Student: The target is a Fretibacterium protein, the cytotoxic translational repressor of a toxin-antitoxin stability system. The site is a beta strand near its N terminus and the helical surface beside it, and the binder is a nanobody.

Target: MMWTVTVMPTAEKQLARIPNPDKGRILAAIVALEDGIEGRDVRPLAGGRDYRLRVGKWRVLMDVDDENLAIYINRVGPRGDVYK

Starting nanobody: QVQLVESGGGLVQAGGSLKVSCAASGRTSSLVITAWFRQAPGKEREFVSGIVGGVLKLYADSVKGRFTISRDNTKNTVSLQMDSLKPEDTAVYYCAATSSTTLRTRRVSQYDYWGQGTQVTVSS

Predicted starting complex, target first:
Amino acid sequence: MMWTVTVMPTAEKQLARIPNPDKGRILAAIVALEDGIEGRDVRPLAGGRDYRLRVGKWRVLMDVDDENLAIYINRVGPRGDVYK
Amino acid sequence: QVQLVESGGGLVQAGGSLKVSCAASGRTSSLVITAWFRQAPGKEREFVSGIVGGVLKLYADSVKGRFTISRDNTKNTVSLQMDSLKPEDTAVYYCAATSSTTLRTRRVSQYDYWGQGTQVTVSS
């Protein structure tokens, strides 16, 4: 079952500022979401419907739409900054 | 607008090697994914390899360890080195690209730009 994964404009800009090799690692984890979130380091966010994916010291905030098999990558950043 | 032109196809014996290249021209700075697909007679076009965001290299399971994708940013060229070729690798190889940040990397429908294809034939 294949999911559509869209990197939203804010996350795209944030990714552009992240240097390799971390950029590559984050992109690999994001591309892997085409296979869904099962078995990945994903947790729901407190007080919301959104999820976070952990990639080392980085966090990826995402909206998971089960009905349409779509994942939207909303923000990417370090653990302390990504929620702001 | 982007134009993609493949080169390097040909006839090779099983176990041999070939390198196919894809030259991009036009407004190439907006491209997010460049990929190789292939189509054998009577089959659907299938994903072979791709580069996402200029850094992440992807491979279909059937080619991992045998094929290597690379990019030369100075020439706007993406190449696919194909080693240990098998008769089942025989196909027309297509270069494809998109500026979309929607990641359906293995799907034909993801890609907006396509080359004309280059024939690779692997004889037994």

How do they fit together?

Tutor: All structures and binding effects here are computed rather than measured, so they may be mistaken. Numbering is sequential along each chain, not by an antibody scheme.

In the binder's CDR2 loop, Leu56 and Leu58 cover a hydrophobic patch formed by target Leu27, Ala28 and Val31. In CDR3, Thr101 and Leu103 pair backbone to backbone with target Val7 and Val5, while Thr102 and Thr105 hydrogen-bond to target Thr6 and Glu34. Each variant is made from the best design so far, the incumbent, and its mutations are kept only if it comes out ahead.

Student: What does L58D+R107A do? Binder Leu58 rests on target Val31, and Arg107 grazes target Met2.

Tutor: It is predicted to impair binding severely, and no reliable binding arrangement emerges. A carboxylate probably suits the valine surface poorly, though this pair doesn't separate the two mutations.

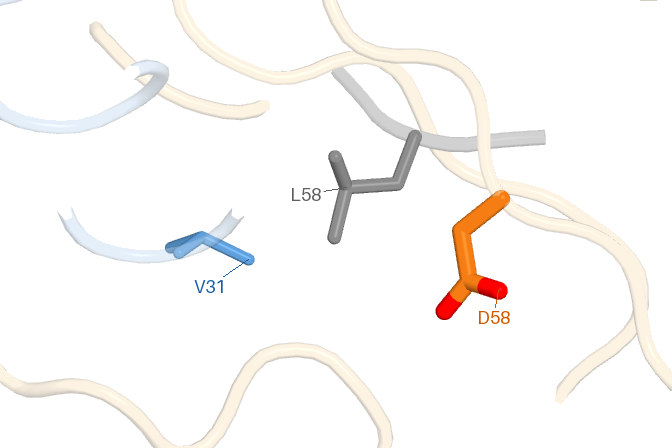
L58D beside target Val31, with the old side chain gray, the new one orange and the target blue. Here and below, any dashes link polar atoms that lie close in one sampled model; only those that persist from model to model count as bonds in the text.

Student: And V55I? Binder Val55 only brushes target Asn20, Gly24 and Leu27.

Tutor: Predicted affinity is about unchanged. Isoleucine lies against target Lys23 and Leu27, but that extra contact apparently adds little.

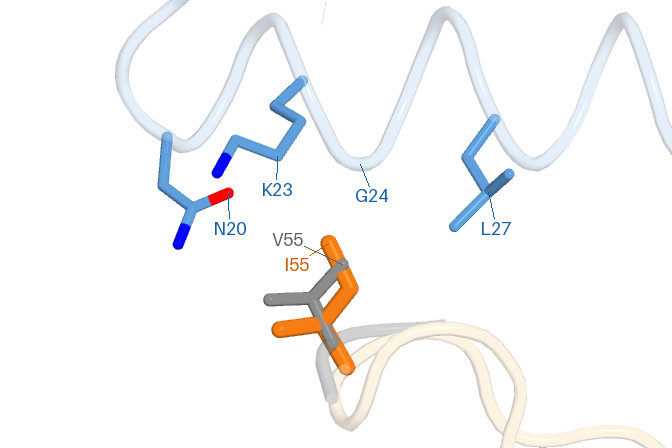
V55I with target Asn20, Lys23, Gly24 and Leu27.

Student: Binder Thr102 hydrogen-bonds to target Thr6. What about T102L?

Tutor: It comes out far behind in the prediction, with no dependable placement on the target. Leucine has no hydroxyl for that bond, and its bulk may also crowd the paired strands.

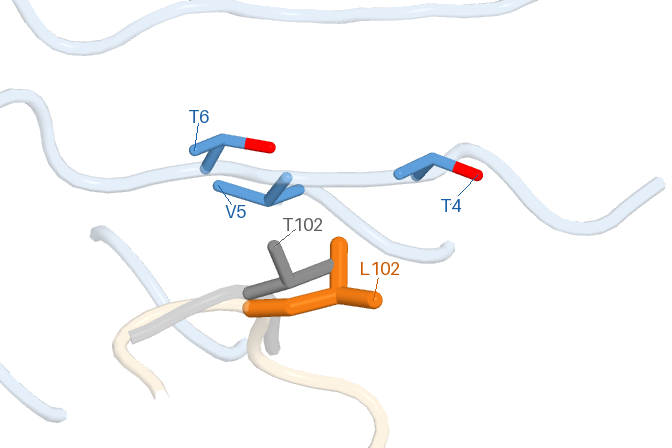
T102L with target Thr4, Val5 and Thr6.

Student: How does T102S fare, replacing that same partner of target Thr6?

Tutor: It comes out about level. Serine keeps the hydrogen bond, and binder Thr105 gains contact with target Val31. This suggests that the hydroxyl at 102 matters more than the methyl group.

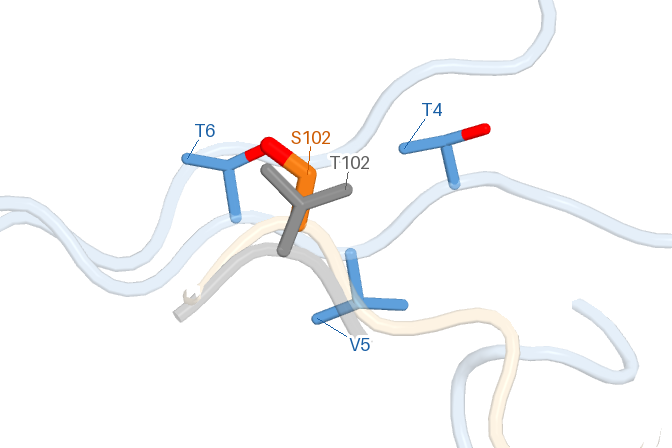
T102S with target Thr4, Val5 and Thr6.

Student: Consider L103F+R106K. Binder Leu103 pairs with and leans on target Val5, while Arg106 skims target Glu34.

Tutor: The pair is predicted to improve binding and becomes the incumbent. Phe103 keeps the backbone bond and reaches target Val7, Ile30, Val31 and Glu34, while Lys106 makes no lasting contact. The ring may fill the space between strand and helix, but either mutation could be responsible.

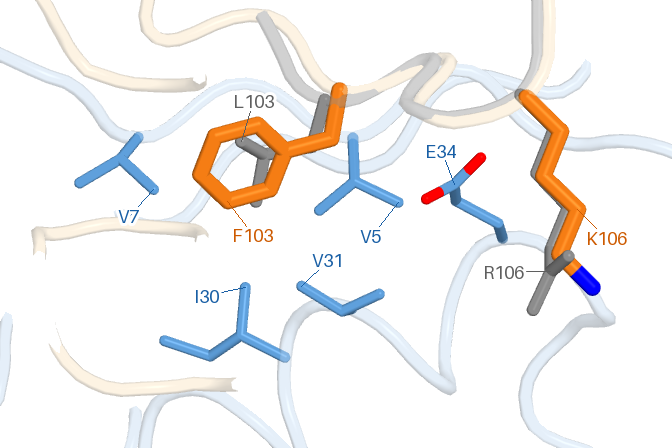
L103F+R106K with target Val5, Val7, Ile30, Val31 and Glu34.

Student: What of V55P+T102E? Binder Val55 lightly touches target Asn20, Gly24 and Leu27, and Thr102 bonds to target Thr6.

Tutor: Predicted affinity decreases sharply. Pro55 sits closer against those same neighbors and binder Arg107 meets target Met2, but Glu102 lies on target Thr4 without the Thr6 bond. That loss is a plausible cause, as with leucine, although proline could also distort CDR2.

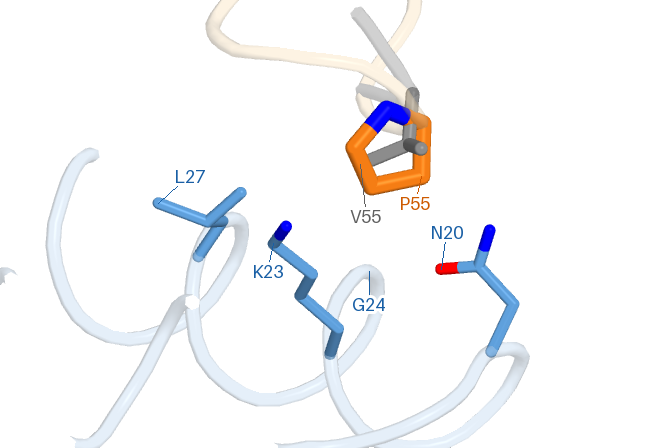
V55P with target Asn20, Lys23, Gly24 and Leu27.

Student: In R107A+Q110N, neither old residue touches the target steadily in the incumbent. What happens?

Tutor: This is expected to help, and both mutations are carried forward. The new residues make no steady contact either, and binder Phe103 loses its touch on target Glu34. The contacts don't explain the gain.

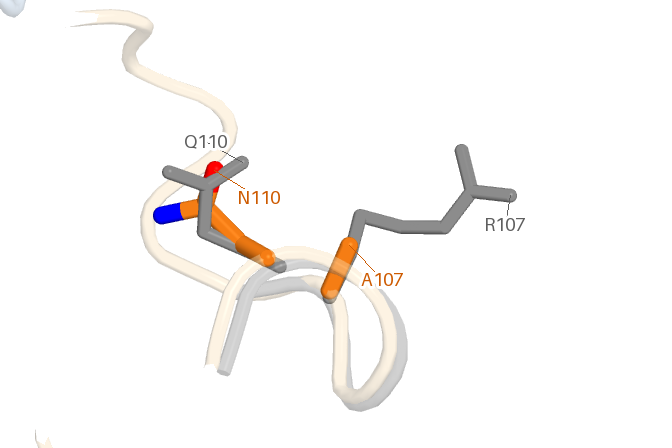
R107A+Q110N, with no target residue near enough to draw.

Student: And L56Q+T105L? Binder Leu56 covers target Leu27, Ala28 and Val31, while Thr105 sits against target Glu34, bonding through both backbone and side chain.

Tutor: That is expected to hurt badly, and no convincing complex forms. Glutamine brings a polar amide to a greasy patch, and leucine removes a hydroxyl suited to a carboxylate. Either could do the damage.

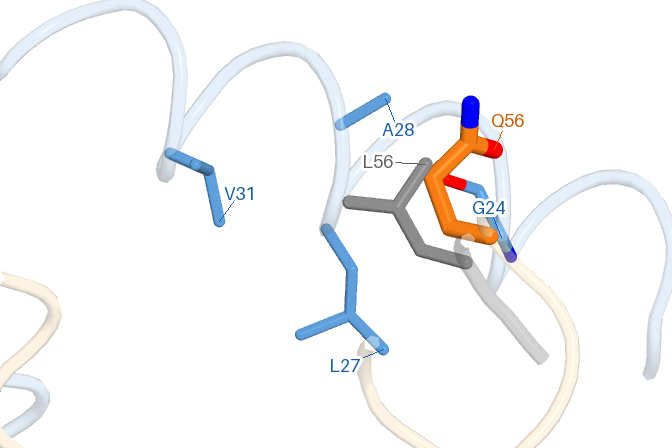
L56Q with target Gly24, Leu27, Ala28 and Val31.

Student: How about V55D+R104E? Binder Val55 grazes target Asn20, Gly24 and Leu27, and Arg104 lies along target Thr4.

Tutor: The variant falls far behind in the prediction. Asp55 only brushes Asn20, Glu104 still lies on Thr4, and binder Phe103 regains target Glu34. Perhaps aspartate is costly near hydrophobic Leu27, or glutamate is repelled by Glu34.

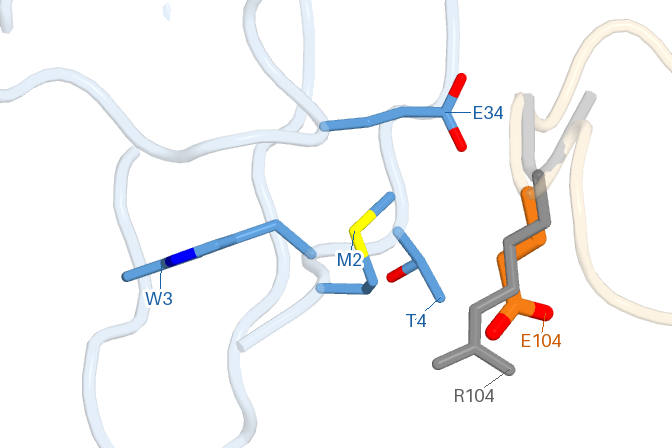
R104E with target Met2, Trp3, Thr4 and Glu34.

Student: What does L56T do to the leucine covering target Leu27, Ala28 and Val31?

Tutor: It is predicted to impair binding. Thr56 hydrogen-bonds to the backbone of target Gly24 and keeps Ala28, but gives up Leu27 and Val31. Binder Phe103 again picks up target Glu34. This single mutation suggests that the new hydrogen bond can't repay the lost hydrophobic cover.

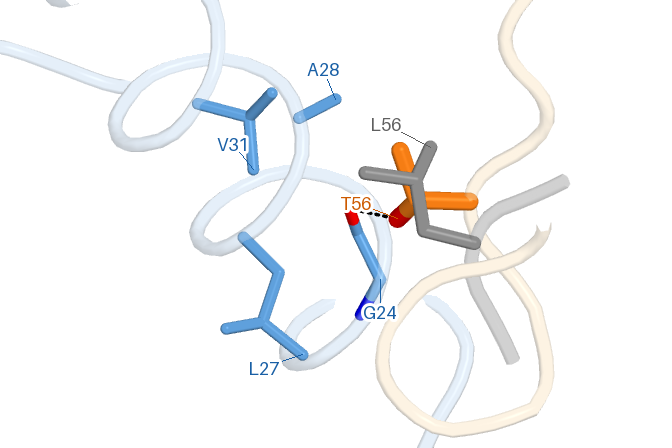
L56T with target Gly24, Leu27, Ala28 and Val31.

Student: Take L56Q+R104G, with binder Leu56 on that same patch and Arg104 on target Thr4.

Tutor: Predicted affinity decreases greatly. Gln56 retains only target Ala28, and Gly104 leaves Thr4 and just grazes target Glu34. Uncovering the patch probably contributes, and glycine may also loosen the CDR3 strand.

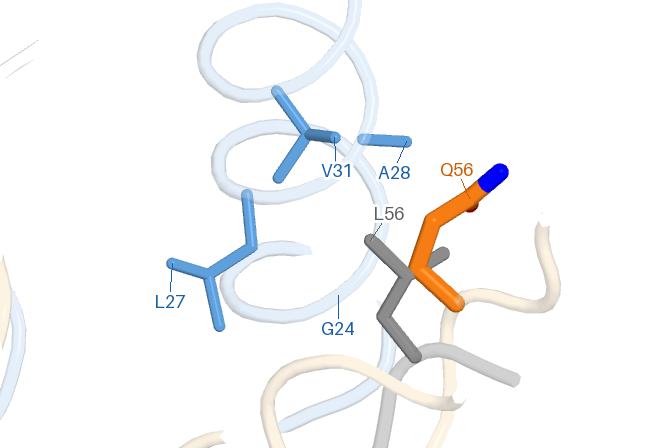
L56Q with target Gly24, Leu27, Ala28 and Val31.

Student: Binder Gly53 hardly reaches target Leu27. What about G53Y?

Tutor: Predicted affinity increases, making this the incumbent. Tyr53 rests against target Leu27 and Glu12 and hydrogen-bonds to the latter, while binder Val55 settles onto Leu27. Tyrosine seems to suit this mixed surface, offering a ring to the leucine and a hydroxyl to the carboxylate.

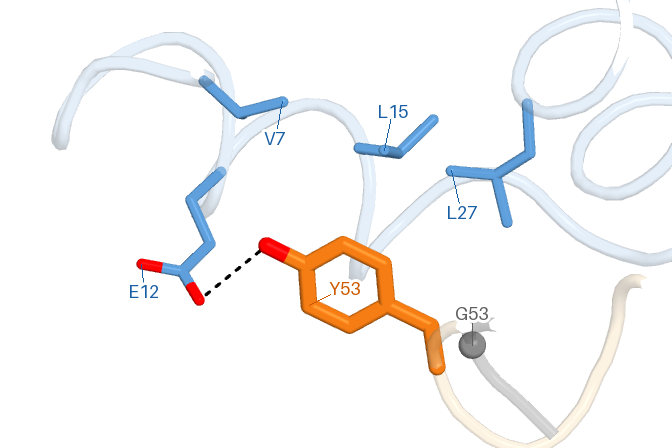
G53Y with target Val7, Glu12, Leu15 and Leu27.

Student: And T101L? Binder Thr101 touches target Val7 and bonds to its backbone through both its own backbone and its hydroxyl.

Tutor: It is expected to hurt. Leu101 keeps the backbone pairing but lacks the hydroxyl bond. It also moves against target Glu12, which binder Tyr53 no longer holds, so it may be displacing the tyrosine.

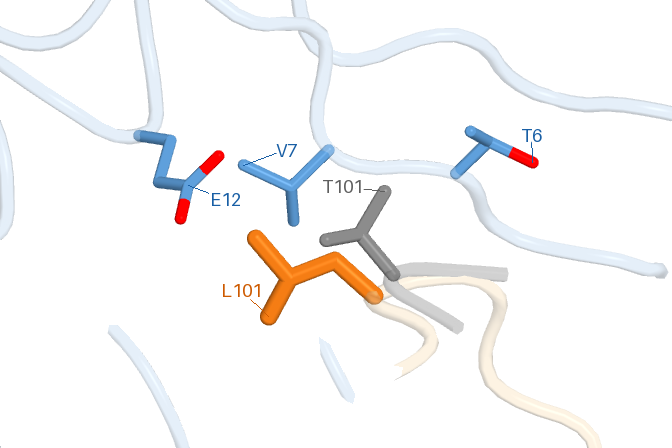
T101L with target Thr6, Val7 and Glu12.

Student: What about T101I+R104S, where binder Thr101 holds target Val7 and Arg104 rests on target Thr4?

Tutor: This comes out behind in the prediction. Ile101 keeps the backbone pairing and leans on target Thr6, Ser104 merely skims target Glu34, and binder Phe103 adds contact with target Val5. The missing hydroxyl would account for both results at 101, though losing Arg104 may matter too.

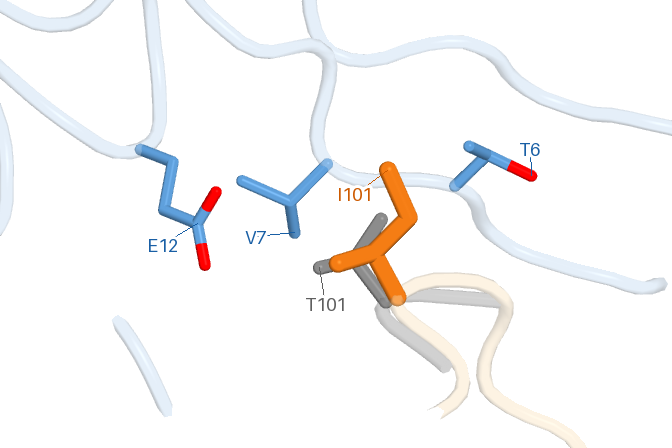
T101I with target Thr6, Val7 and Glu12.

Student: Consider V55T+F103N. Binder Val55 now sits on target Asn20 and Leu27, and the Phe103 ring on target Val7, Ile30 and Val31.

Tutor: The pair is predicted to impair binding. Thr55 keeps Leu27, while Asn103 keeps only its backbone bond to target Val5. Other contacts shift: binder Arg104 reaches target Trp3, but Tyr53 loses its bond to target Glu12 and Leu58 leaves target Val31. A small polar residue at 103 probably leaves the hydrophobic space unfilled, though Thr55 may share the cost.

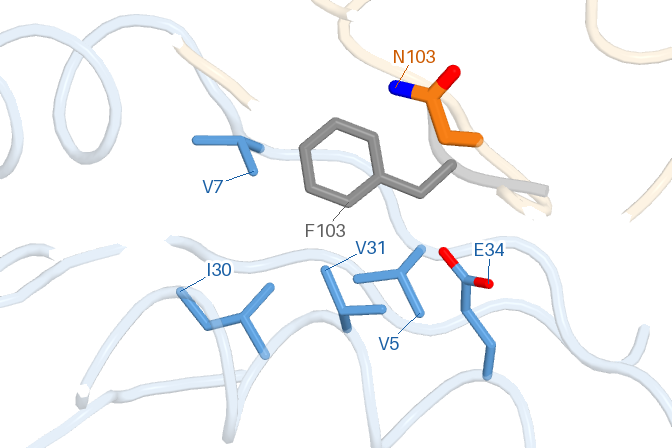
F103N with target Val5, Val7, Ile30, Val31 and Glu34.

Student: How does V52Y+L56F fare? Binder Val52 brushes target Leu27, and Leu56 covers target Leu27, Ala28 and Val31.

Tutor: It is expected to make little difference. Phe56 covers the same patch and Tyr52 reaches Val31, but binder Leu58 leaves Val31, and Phe103 replaces Thr105 in lying against target Glu34. The larger rings seem to trade one contact for another.

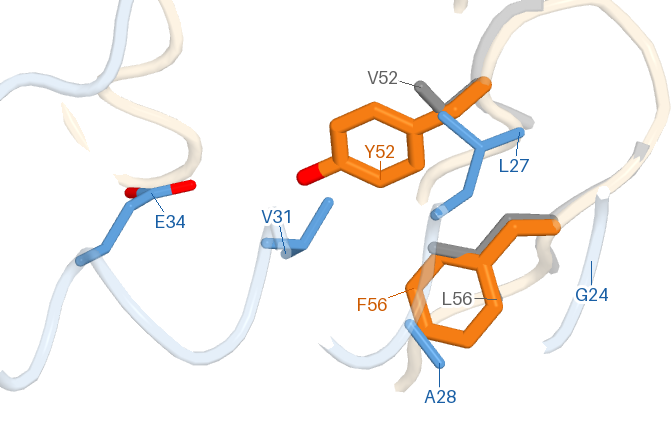
V52Y+L56F with target Gly24, Leu27, Ala28, Val31 and Glu34.

Student: And K57T+F103L? Binder Lys57 has no stable contact, while Phe103 meets target Val7, Ile30 and Val31.

Tutor: Predicted affinity stays about the same. Thr57 has no stable contact either, Leu103 keeps target Val7 and the Val5 backbone bond, and binder Val55 slips off target Leu27. Unless Thr57 compensates, leucine seems adequate here, which cautions against crediting the earlier gain to phenylalanine alone.

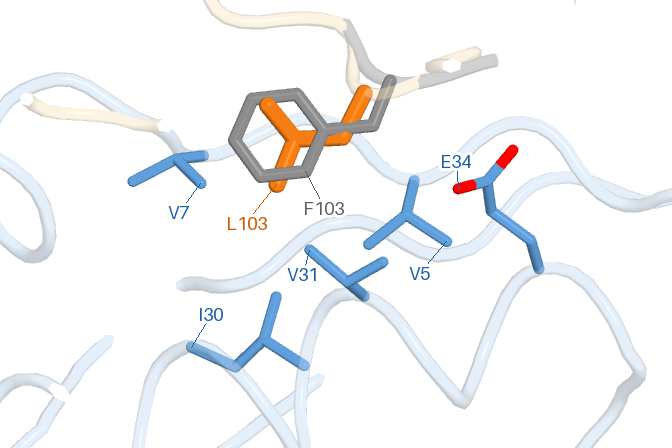
F103L with target Val5, Val7, Ile30, Val31 and Glu34.

Student: What does F103Y+K106R do? Binder Phe103 has those same neighbors, and Lys106 has no lasting target contact.

Tutor: It lands far behind in the prediction. Tyr103 keeps the ring's contacts and adds target Glu34, which Arg106 grazes, while binder Thr101 no longer nestles against target Val7. Burying the tyrosine hydroxyl may be costly, or restoring arginine may undo an earlier benefit. The contacts don't settle it.

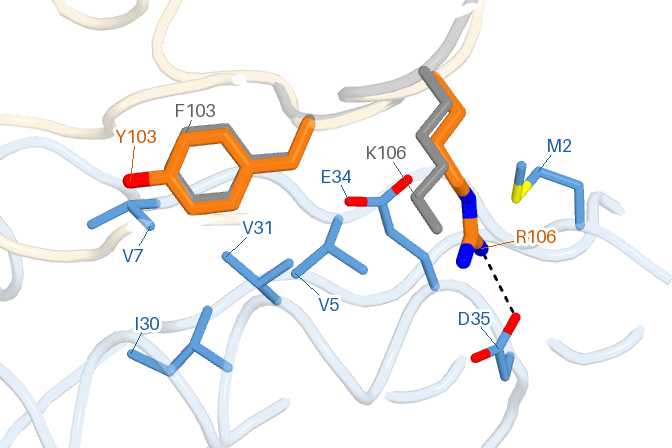
F103Y+K106R with target residues including Val5, Val7, Ile30, Val31 and Glu34.

Student: Which design is best overall?

Tutor: The one carrying G53Y+L103F+R106K+R107A+Q110N. It comes out far ahead of the start in the prediction, with a confidently modelled interface.

Final nanobody: QVQLVESGGGLVQAGGSLKVSCAASGRTSSLVITAWFRQAPGKEREFVSGIVYGVLKLYADSVKGRFTISRDNTKNTVSLQMDSLKPEDTAVYYCAATSSTTFRTKAVSNYDYWGQGTQVTVSS

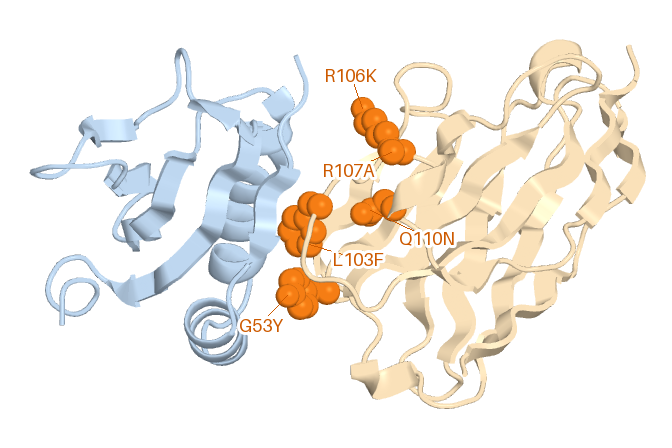
The whole final complex, with the target pale blue, the binder pale orange and the side chains that differ from the start as orange spheres.

Student: So what does this target want from a binder?

Tutor: The predictions favor a CDR3 that pairs with the target strand at Val5 and Val7 and carries small hydroxyl side chains: threonine at 101 for the Val7 backbone, and threonine or serine at 102 for target Thr6. Thr105 probably serves target Glu34 similarly, although no variant isolates it. At 103 they favor phenylalanine or leucine, facing the hydrophobic space between strand and helix.

In CDR2, they favor a large hydrophobic residue at 56 over target Leu27, Ala28 and Val31, probably supported by Leu58, and tyrosine at 53 bridging target Leu27 and Glu12. Binder Lys106, Ala107 and Asn110 accompany predicted gains without a clear role at the interface.

They disfavor polar residues at 56 and losing the hydroxyl at 101 or 102. On the weaker evidence of paired mutations, they also disfavor acidic residues at 55, 58 or 104, and asparagine or tyrosine at 103.